Binder design against a Gemmiger helix-turn-helix transcriptional regulator: questions and answers

The target is a helix-turn-helix transcriptional regulator from Gemmiger, possibly one domain of it: MKYTATTSPPNRQNHLQVLRLSRGLSQSALAAAVGVSTRTVKYWEHGQRTPKATSLLALAHHFDVPPESLLP
The starting binder is an antibody Fv, with VH residues marked H:, VL residues marked L:, and each chain numbered sequentially: VH: EVQLVESGAEVKKPGASVKVSCKASGYTFTDHKITWVRQAPGQGLEWMGWIDPNSGDTNYAQRLQGRVTMTTDTSTSTAYMELRSLRSDDTAVYYCARGFGYSLNDGYPRKYPWGQGTLVTVSS VL: DIQMTQSPSSLSASVGDRVTITCRASQSIITFLNWYQQKPGKAPKLLISAASRLQSGVPSRFSGSGSGTDFTLTISSLQPDDFATYYCQQGLATPRTFGQGTKLEIK

Predicted structure:
């Protein structure tokens, strides 16, 4: 079954959100750590924005995970 | 070329301390964490923790808390791991490894090198 | 801590065989799983990240699959250079944890 391009099924987890929670970080703490707004982190976690290359690398460095692990 | 070169083998008595060095070259040292992993003879790999050379932040494995200190010297691009109150079961090869992160232009293929390992033998 | 259990602990195989090594996490790690290869006297080498992403320079006979708790490393046609110990590692939580290793030996 295919989903429309504009929505995901309810309850799909974002890899970033799960990683952040597993490390005990609030959205605001993560935002501060990677130099973006808390709203930007919310957009990333809801799938409304994809991190740009520089943000993706900052996230990978912060979490010490391969940057490809942060992609769907 | 990215390289991590560790200090030489050490023989220690129980109760002593050891400090292993890991000199990095070929990349911007502050762009990546340094991770330490050890391996007892004939055994598997044990993650010890990491240090972020940019901030000095560390994260240690819980079973090593209180006995391990990781530091860096950014002027020499060198990471250090100190393990105190040594016991015979601390006998292992100690590896440093470059963490994941910032260096998108660090050459292709992307490199995640480890040091050559430092044997630390703890015996009476 | 997230426990990582590999199976089998060791196996013997012949050149040309298809080899499968499994790794199970004690809780979901999504796809935050790495596979490493280690030869005697050498440091481990990263083969696969994100459960299935082959690292540059790694032969295409290596592949990884899985998500959640169950993961597989496959070597489609074993070569002499592939005899080594293989470790999975989870990257979701700290402390990072490795499986106990799978030693792959010549039959």
């Amino acid at each position: 079954m295919k989903y429309t391009a504009t929505t995901s099924p309810p309850n799909r987890q974002n890899h970033l959100q799960v990683l952040r929670l597993s490390r005990g970080l609030s959205q605001s703490a993560l935002a501060a750590a990677v130099g973006v707004s808390t709203r930007t982190v919310k957009y990333w976690e809801h799938g409304q924005r994809t991190p740009k290359a520089t943000s993706l690398l900052a996230l990978a460095h912060h979490f010490d995970v391969p940057p490809e692990s942060l992609l769907p | 070329e990215v390289q991590l070169v560790e200090s030489g083998a050490e023989v220690k008595k129980p109760g002593a301390s050891v400090k292993v060095s890991c000199k990095a070259s070929g990349y911007t040292f502050t762009d990546h964490k340094i991770t330490w992993v050890r391996q007892a003879p004939g055994q598997g790999l044990e993650w010890m923790g990491w240090i972020d050379p940019n901030s000095g932040d560390t994260n240690y494995a819980q079973r090593l808390q209180g006995r391990v200190t990781m530091t860096t010297d950014t002027s020499t691009s060198t990471a250090y791991m100190e393990l105190r109150s040594l016991r015979s079961d601390d006998t292992a090869v100690y590896y440093c490894a470059r963490g994941f992160g910032y260096s998108l232009n660090d050459g292709y293929p992307r490199k995640y090198p480890w040091g050559q390992g430092t044997l630390v033998t703890v015996s009476s | 801590d997230i426990q990582m259990t590999q199976s089998p602990s060791s196996l013997s195989a012949s050149v040309g065989d298809r080899v499968t090594i499994t790794c199970r996490a004690s809780q979901s790690i999504i796809t935050f799983l790495n596979w490493y290869q280690q030869k005697p006297g050498k440091a481990p080498k990263l083969l696969i990240s994100a459960a299935s992403r082959l690292q540059s320079g790694v032969p295409s006979r290596f592949s990884g699959s899985g998500s959640g708790t169950d993961f597989t490393l496959t070597i489609s046609s074993l070569q002499p250079d592939d005899f080594a110990t293989y470790y999975c590692q989870q990257g979701l939580a700290t402390p990072r944890t490795f499986g106990q290793g799978t030693k792959l030996e010549i039959k």
Structures and binding changes alike are computed by a model that judges predicted interfaces; none is measured.

1. Q: Does the L:p.Gly91Ile variant, a substitution in CDR-L3, represent an improvement in binding to the target?
A: No; predicted binding is neither better nor worse, and the starting design stays the current lead. L:Gly91 makes a backbone hydrogen bond to target Arg23. L:Ile91 keeps it and adds packing on target Val65 and Pro66. Elsewhere, L:Phe32 stops packing on Val65 and L:Ala50 on Ser69. The new hydrophobic contact is probably offset by these losses.

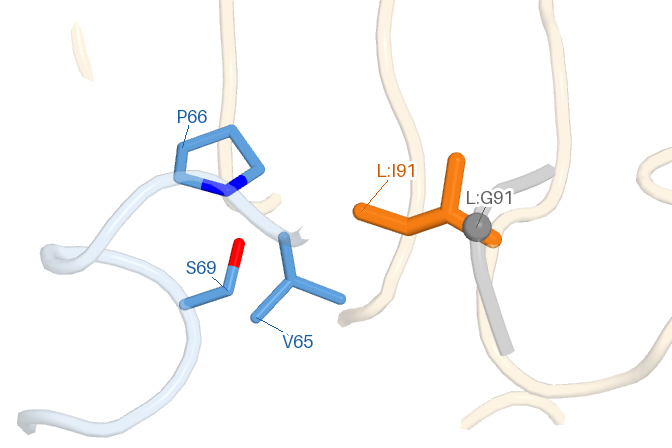
Close-up of L:p.Gly91Ile with target Val65, Pro66 and Ser69; the old side chain is gray, the new one orange and the target blue. Only one of the repeated predictions is pictured each time, with dashes for its possible hydrogen bonds; the description keeps to bonds found in a majority of the models.

2. Q: Give me a call on H:p.Gly99Leu, in CDR-H3: keep, cut, or indifferent?
A: Cut; predicted binding worsens by a large margin, and the current lead is unchanged. H:Gly99 has only a marginal contact with target Asp64, and H:Leu99 has no steady contact with the target at all. So small a loss does not explain so large a drop. Leucine is much bulkier than glycine, and that bulk may be what the loop tolerates poorly.

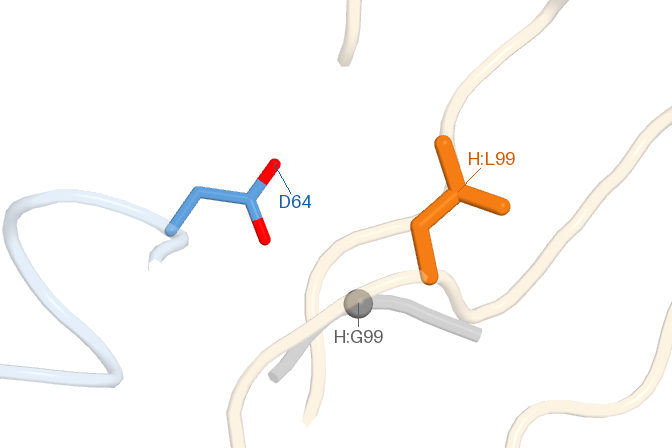
Close-up of H:p.Gly99Leu with target Asp64.

3. Q: I'm deciding whether to order the H:p.Phe100Tyr variant of this binder, changed in CDR-H3. Does it bind the target better or worse than the current lead?
A: Better; binding is predicted to improve, and this mutant becomes the current lead. Both residues make a backbone hydrogen bond to target Asp64 and pack on Asp64, Val65 and Pro66. Elsewhere, H:Tyr102 gains a hydrogen bond to target His61 but gives up packing on Leu57, while H:Lys33 stops packing on Asp64 and L:Ala50 on Glu68. The substitution keeps the aromatic ring and adds a hydroxyl, but the contacts do not show why that helps.

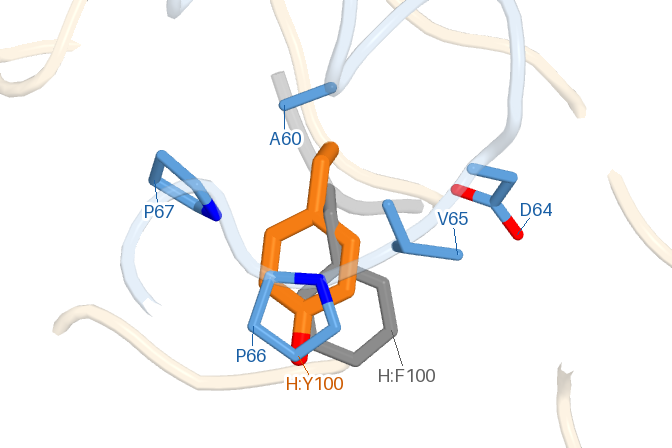
Close-up of H:p.Phe100Tyr with target Ala60, Asp64, Val65, Pro66 and Pro67.

4. Q: Should I expect H:p.Tyr102Glu, in CDR-H3, to leave binding to the target intact, or change it?
A: Change it, for the worse, by prediction; the current lead stands. H:Tyr102 packs on target Ala58 and His61 and hydrogen-bonds to His61. H:Glu102 has neither contact and packs on Leu57 instead. Gains elsewhere do not rescue it: H:Lys33 packs on Asp64, H:Thr35 hydrogen-bonds to Asp64, and L:Ser49 packs on Glu68. The likely cost is trading a broad aromatic ring for a smaller, charged side chain.

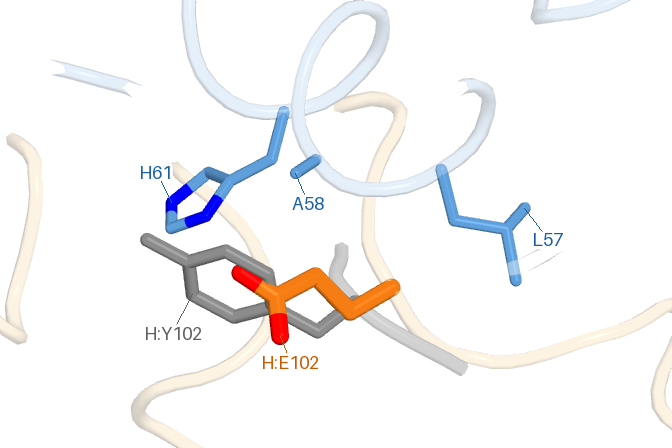
Close-up of H:p.Tyr102Glu with target Leu57, Ala58 and His61.

5. Q: Does the mutant combining H:p.Asp52Glu (CDR-H2), H:p.Gly99Asn (CDR-H3) and L:p.Phe32Leu (CDR-L1) represent an improvement in binding to the target?
A: No, a regression, and a large one by prediction; the current lead is kept. Two substitutions gain contacts: H:Glu52 hydrogen-bonds to target His61 and H:Asn99 to Asp64, where their predecessors have only marginal contact. L:Phe32 packs on His15, Leu19, Val65 and Ser69, but L:Leu32 reaches only Leu19 and Val65. The backbone hydrogen bond from H:Tyr100 to Asp64 also disappears, as does packing of L:Leu92 on Val18. L:Thr31 gains packing on His15, and L:Arg96 a hydrogen bond to the backbone of Phe63. Losing the aromatic ring at L:32 may contribute, but the three changes cannot be separated.

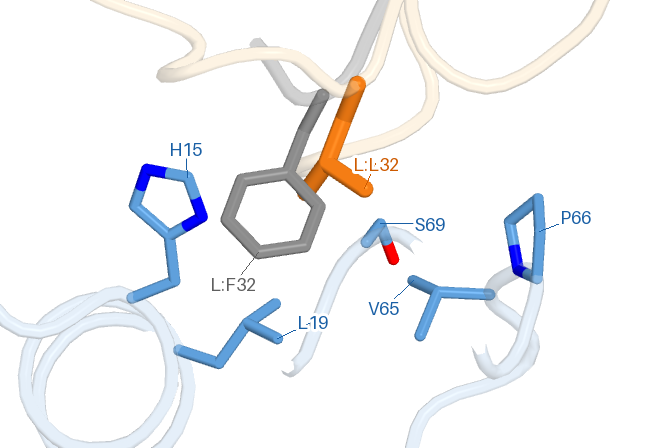
Close-up of L:p.Phe32Leu with target His15, Leu19, Val65, Pro66 and Ser69.

6. Q: Give me a call on H:p.Lys111Arg (CDR-H3) together with L:p.Ala93Pro (CDR-L3): keep, cut, or indifferent?
A: Keep; binding is predicted to improve, and this mutant becomes the current lead. H:Lys111 has no steady target contact, whereas H:Arg111 forms a salt bridge with target Glu68. L:Pro93 stays at the margin of Ser22 and Arg23, as L:Ala93 does. Nearby, L:Leu92 gains a backbone hydrogen bond to Ser22 and L:Arg96 gains packing on Asp64. The pairing of opposite charges at Glu68 is a plausible source of the gain, though the two substitutions are not tested apart.

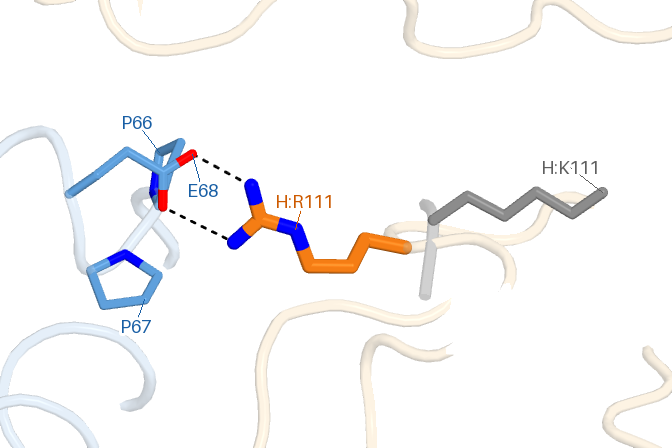
Close-up of H:p.Lys111Arg with target Pro66, Pro67 and Glu68.

7. Q: I'm deciding whether to order the variant with H:p.Asp31Asn (CDR-H1), H:p.Tyr112Arg (CDR-H3) and L:p.Gly91Gln (CDR-L3). Does it bind the target better or worse than the current lead?
A: Worse; binding is predicted to drop, and the current lead stays. H:Asp31 makes a backbone hydrogen bond to target His61, which fades to marginal contact with H:Asn31. H:Tyr112 hydrogen-bonds to Asp64 and packs on it; H:Arg112 makes a salt bridge there instead. L:Gln91 simply keeps the backbone hydrogen bond to Arg23. The new charge pairing apparently does not make up for what is lost, but no single substitution can be blamed.

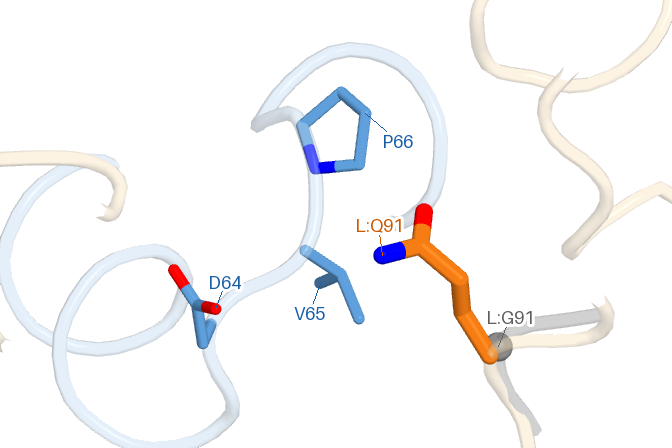
Close-up of L:p.Gly91Gln with target Asp64, Val65 and Pro66.

8. Q: Should I expect H:p.Arg110Pro (CDR-H3) with L:p.Gly91Ile (CDR-L3) to leave binding to the target intact, or change it?
A: Change it, for the worse, and by a large predicted margin; the current lead holds. Neither H:Arg110 nor H:Pro110 has a steady target contact. L:Ile91 again keeps its backbone hydrogen bond to target Arg23 and packs on Val65 and Pro66. However, H:Tyr102 loses its hydrogen bond to His61, and H:Tyr112 loses both its hydrogen bond to and its packing on Asp64, while H:Lys33 gains packing on Asp64. Since L:p.Gly91Ile alone is neutral in an earlier background, suspicion falls on the stiff proline, without proof.

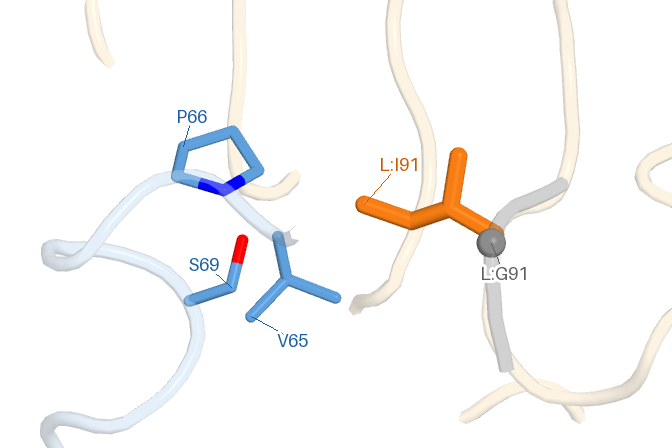
Close-up of L:p.Gly91Ile with target Val65, Pro66 and Ser69.

9. Q: Does the L:p.Phe32Trp (CDR-L1) and L:p.Arg96Tyr (CDR-L3) variant represent an improvement in binding to the target?
A: No, a regression, predicted to be large; the current lead remains. L:Trp32 keeps the packing on target His15, Leu19, Val65 and Ser69 and adds a hydrogen bond to Ser69. L:Arg96 sits near the like-charged Arg23, but has a salt bridge with Asp64, packs on it, and hydrogen-bonds to the backbone of Phe63 and Asp64. L:Tyr96 keeps only the Phe63 bond, and packs on and hydrogen-bonds to Arg23. L:Arg53 gains a salt bridge with Glu68, but H:Arg111 loses its own; H:Trp50 stops packing on Asp64, and H:Tyr112 loses its hydrogen bond there. These knock-on losses may matter, but the pair cannot be untangled.

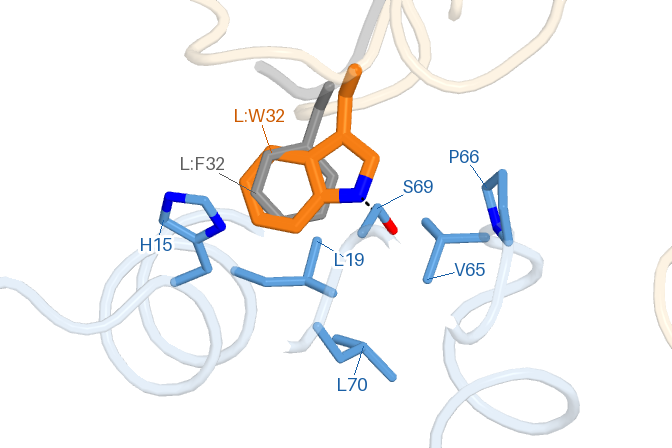
Close-up of L:p.Phe32Trp with target His15, Leu19, Val65, Pro66, Ser69 and Leu70.

10. Q: Give me a call on H:p.Asp31Leu and H:p.Lys33His (both CDR-H1) with L:p.Gly91Pro (CDR-L3): keep, cut, or indifferent?
A: Cut; predicted binding worsens greatly, and the current lead is unchanged. The backbone hydrogen bond from H:31 to target His61 dwindles to marginal contact. H:Lys33 hydrogen-bonds to the backbone of His61 and His62; H:His33 keeps only the His61 bond, while packing on His61 and Asp64. L:Pro91 retains the backbone hydrogen bond to Arg23 and packs on Val65. H:Tyr102 loses its hydrogen bond to His61, and L:Thr94 its packing on Arg23. Histidine is shorter than lysine, which may explain its reduced reach, but the overall drop belongs to all three changes together.

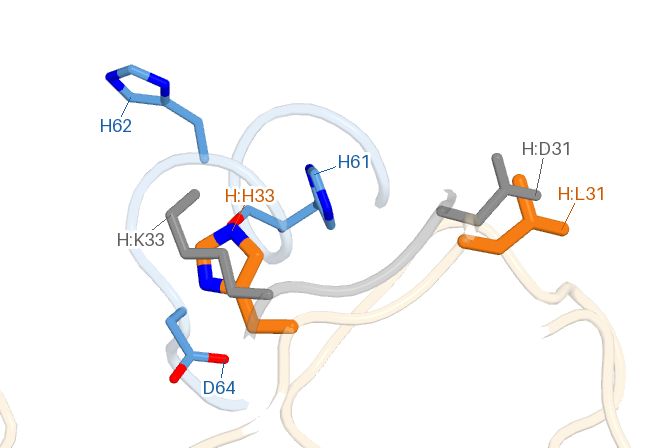
Close-up of H:p.Lys33His and H:p.Asp31Leu with target His61, His62 and Asp64.

11. Q: I'm deciding whether to order the H:p.Asp57Thr (CDR-H2) and H:p.Tyr100Phe (CDR-H3) variant. Does it bind the target better or worse than the current lead?
A: Worse; binding is predicted to drop, and the current lead stays. Position H:57 has no steady target contact before or after. H:Phe100 keeps the backbone hydrogen bond to target Asp64 and the packing on Asp64, Val65 and Pro66, but loses Pro67. H:Tyr102, H:Arg111 and H:Tyr112 lose their polar contacts with His61, Glu68 and Asp64. In return, H:Lys33 packs on Asp64, H:Thr35 hydrogen-bonds to it, and L:Ser49 packs on Glu68. The result agrees with the earlier gain from phenylalanine to tyrosine, though H:p.Asp57Thr clouds the comparison.

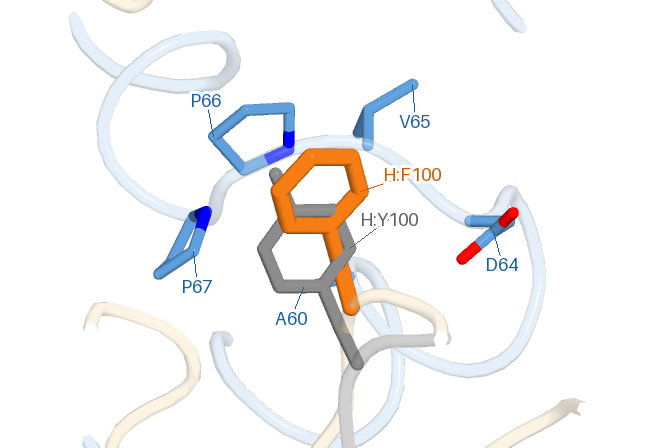
Close-up of H:p.Tyr100Phe with target Ala60, Asp64, Val65, Pro66 and Pro67.

12. Q: Should I expect H:p.Asp52Val (CDR-H2) with L:p.Phe32Val (CDR-L1) to leave binding to the target intact, or change it?
A: Change it, for the worse, by prediction; the current lead stands. H:Val52 remains marginal at target His61, like H:Asp52. L:Val32 packs only on Val65, abandoning His15, Leu19 and Ser69. L:Ala50 also stops packing on Ser69, while H:Lys33 gains packing on Asp64. Valine is probably too small to cover the patch that phenylalanine fills, but its share of the drop is not isolated.

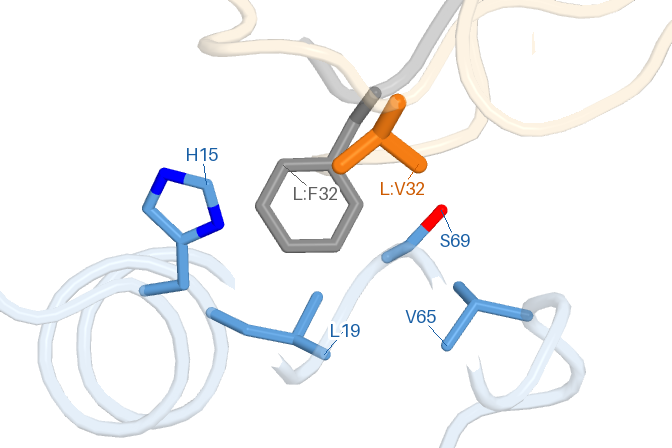
Close-up of L:p.Phe32Val with target His15, Leu19, Val65 and Ser69.

13. Q: Does the H:p.Thr35Leu (CDR-H1) and H:p.Asp52Tyr (CDR-H2) variant represent an improvement in binding to the target?
A: No, a regression, again predicted to be large; the current lead is retained. H:Leu35 is as marginal at target Asp64 as H:Thr35, while H:Tyr52 gains packing on His61. Against that, H:Trp50 no longer packs on Asp64 and H:Arg111 loses its salt bridge with Glu68. L:Arg96 also moves out of the close range of like-charged Arg23. The two larger side chains may disturb their neighbors, though which matters more is unknown.

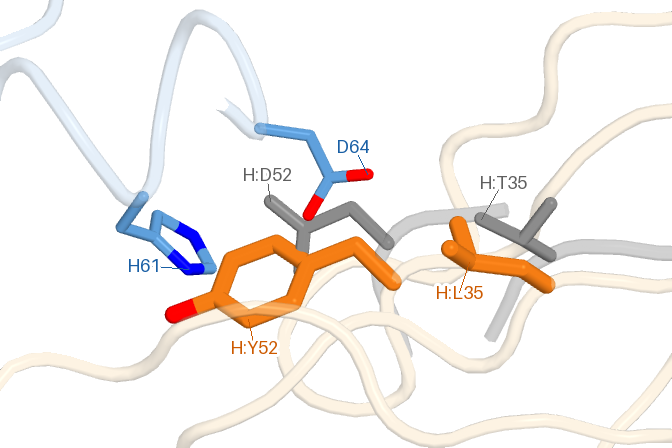
Close-up of H:p.Asp52Tyr and H:p.Thr35Leu with target His61 and Asp64.

14. Q: Give me a call on H:p.Tyr100Trp (CDR-H3) with L:p.Gly91Ile and L:p.Arg96Phe (both CDR-L3): keep, cut, or indifferent?
A: Keep; binding is predicted to improve, and this mutant becomes the current lead. H:Trp100 keeps the backbone hydrogen bond to target Asp64 and packs on Asp64, Val65 and Pro66, but not Pro67. L:Ile91 keeps its backbone bond to Arg23 and adds packing on Val65 and Pro66. L:Phe96 gives up the Asp64 salt bridge and the hydrogen bonds to the Phe63 and Asp64 backbone, and packs on Arg23. H:Lys33 packs on Asp64, H:Thr35 hydrogen-bonds to it, and H:Tyr102 packs on Leu57 but loses its His61 hydrogen bond; H:Trp50 leaves Asp64 and L:Ala50 leaves Ser69. Removing a positive charge near Arg23 may help, but L:p.Arg96Tyr does the same in a failing pair, so the credit stays shared.

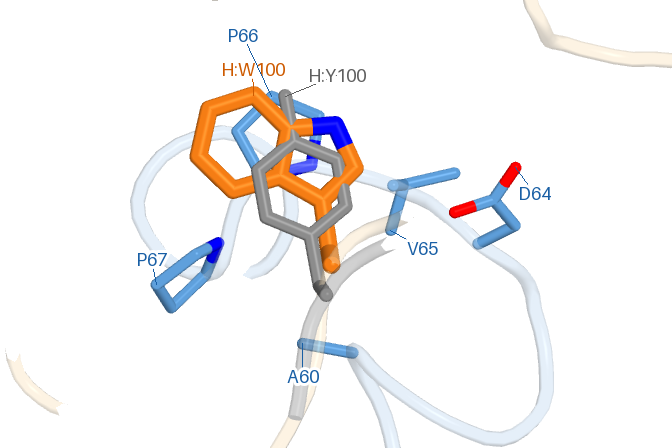
Close-up of H:p.Tyr100Trp with target Ala60, Asp64, Val65, Pro66 and Pro67.

15. Q: I'm deciding whether to order the H:p.Tyr102Lys and H:p.Tyr112Trp (both CDR-H3) variant with L:p.Ala50Val (CDR-L2). Does it bind the target better or worse than the current lead?
A: Worse; binding is predicted to drop, and the current lead stays. H:Tyr102 packs on target Leu57, Ala58 and His61; H:Lys102 keeps only His61. H:Tyr112 hydrogen-bonds to Asp64, but H:Trp112 has just marginal contact. L:Val50 does extend packing from Glu68 to Pro66 and Ser69. H:Thr35 loses its hydrogen bond to Asp64, and L:Leu92 its packing on Val18. Loss of the aromatic ring at H:102 is a likely contributor, as with glutamate there, but it is not isolated here.

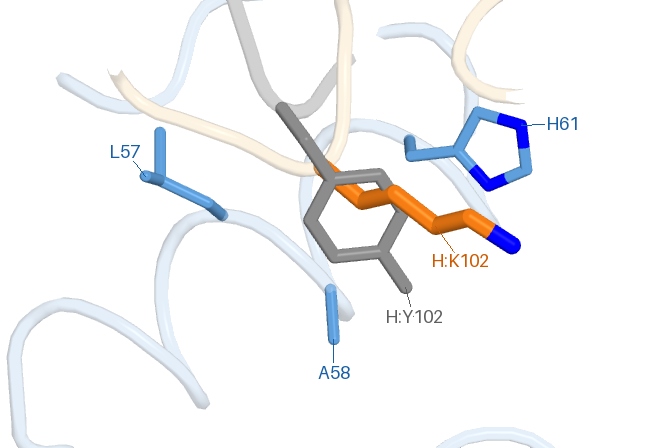
Close-up of H:p.Tyr102Lys with target Leu57, Ala58 and His61.

16. Q: Should I expect L:p.Ser49Tyr (framework) with L:p.Pro93Ser (CDR-L3) to leave binding to the target intact, or change it?
A: Change it, for the worse, by a large predicted margin; the current lead is not replaced. L:Ser49 packs on target Pro66 and hydrogen-bonds to Glu68. L:Tyr49 packs on both but loses the hydrogen bond. L:Ser93 gains packing on Ser22. Elsewhere, H:Thr35 loses its hydrogen bond to Asp64, L:Ala50 its packing on Glu68, and L:Leu92 its packing on Val18. Tyrosine's bulk may crowd this spot, but the pair is not separated.

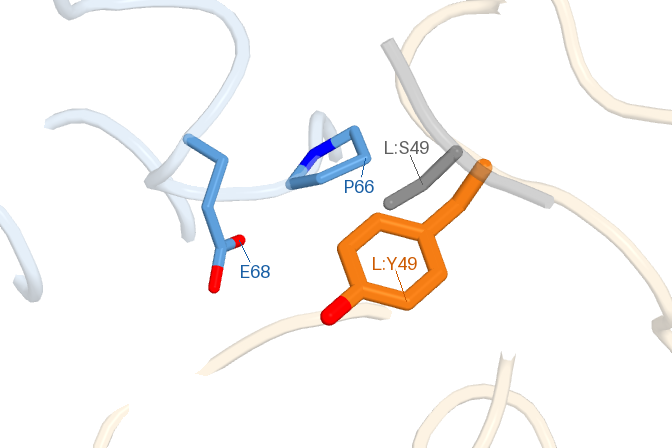
Close-up of L:p.Ser49Tyr with target Pro66 and Glu68.

The overall best is the mutant with H:p.Tyr100Trp, L:p.Gly91Ile and L:p.Arg96Phe, which also carries H:p.Lys111Arg and L:p.Ala93Pro. It is predicted to bind far better than the starting design, through a confidently modelled interface: VH: EVQLVESGAEVKKPGASVKVSCKASGYTFTDHKITWVRQAPGQGLEWMGWIDPNSGDTNYAQRLQGRVTMTTDTSTSTAYMELRSLRSDDTAVYYCARGWGYSLNDGYPRRYPWGQGTLVTVSS VL: DIQMTQSPSSLSASVGDRVTITCRASQSIITFLNWYQQKPGKAPKLLISAASRLQSGVPSRFSGSGSGTDFTLTISSLQPDDFATYYCQQILPTPFTFGQGTKLEIK

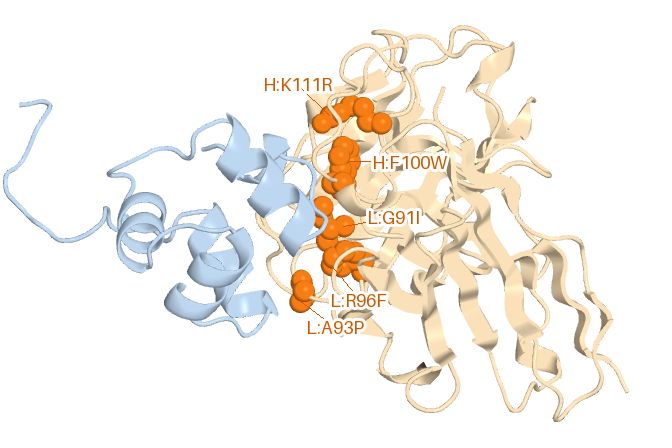
The whole final complex, with the target pale blue, the binder pale orange, and side chains that differ from the start as orange spheres.

What does this target want from a binder? The predictions favor an aromatic residue at H:100, over target Asp64, Val65 and Pro66. Tyrosine beats phenylalanine there in a direct comparison, while tryptophan succeeds only as part of a group. They also favor tyrosine at H:102, against Leu57, Ala58 and His61; glutamate alone is worse, and lysine is worse in company. At L:32, phenylalanine covers His15, Leu19, Val65 and Ser69. Leucine and valine cover less, and even tryptophan, which covers it all, appears in a losing pair.

Around the acidic residues, polar and positive groups look useful: H:Arg111 toward Glu68, H:Tyr112 and H:Thr35 toward Asp64, and H:Lys33 toward the backbone of His61 and His62. A small L:Ser49 can hydrogen-bond to Glu68. L:91 can be glycine or isoleucine, since its hydrogen bond to Arg23 comes from the backbone. At L:96, phenylalanine fits the best design, but its own effect is unproven.

The clearest warning is against leucine at H:99, where glycine is favored. More tentatively, avoid proline at H:110, bulk at L:49, and changes at H:31 or H:52, all of which appear only in losing combinations. A new contact is no guarantee: several mutants gain one and are still predicted to bind worse.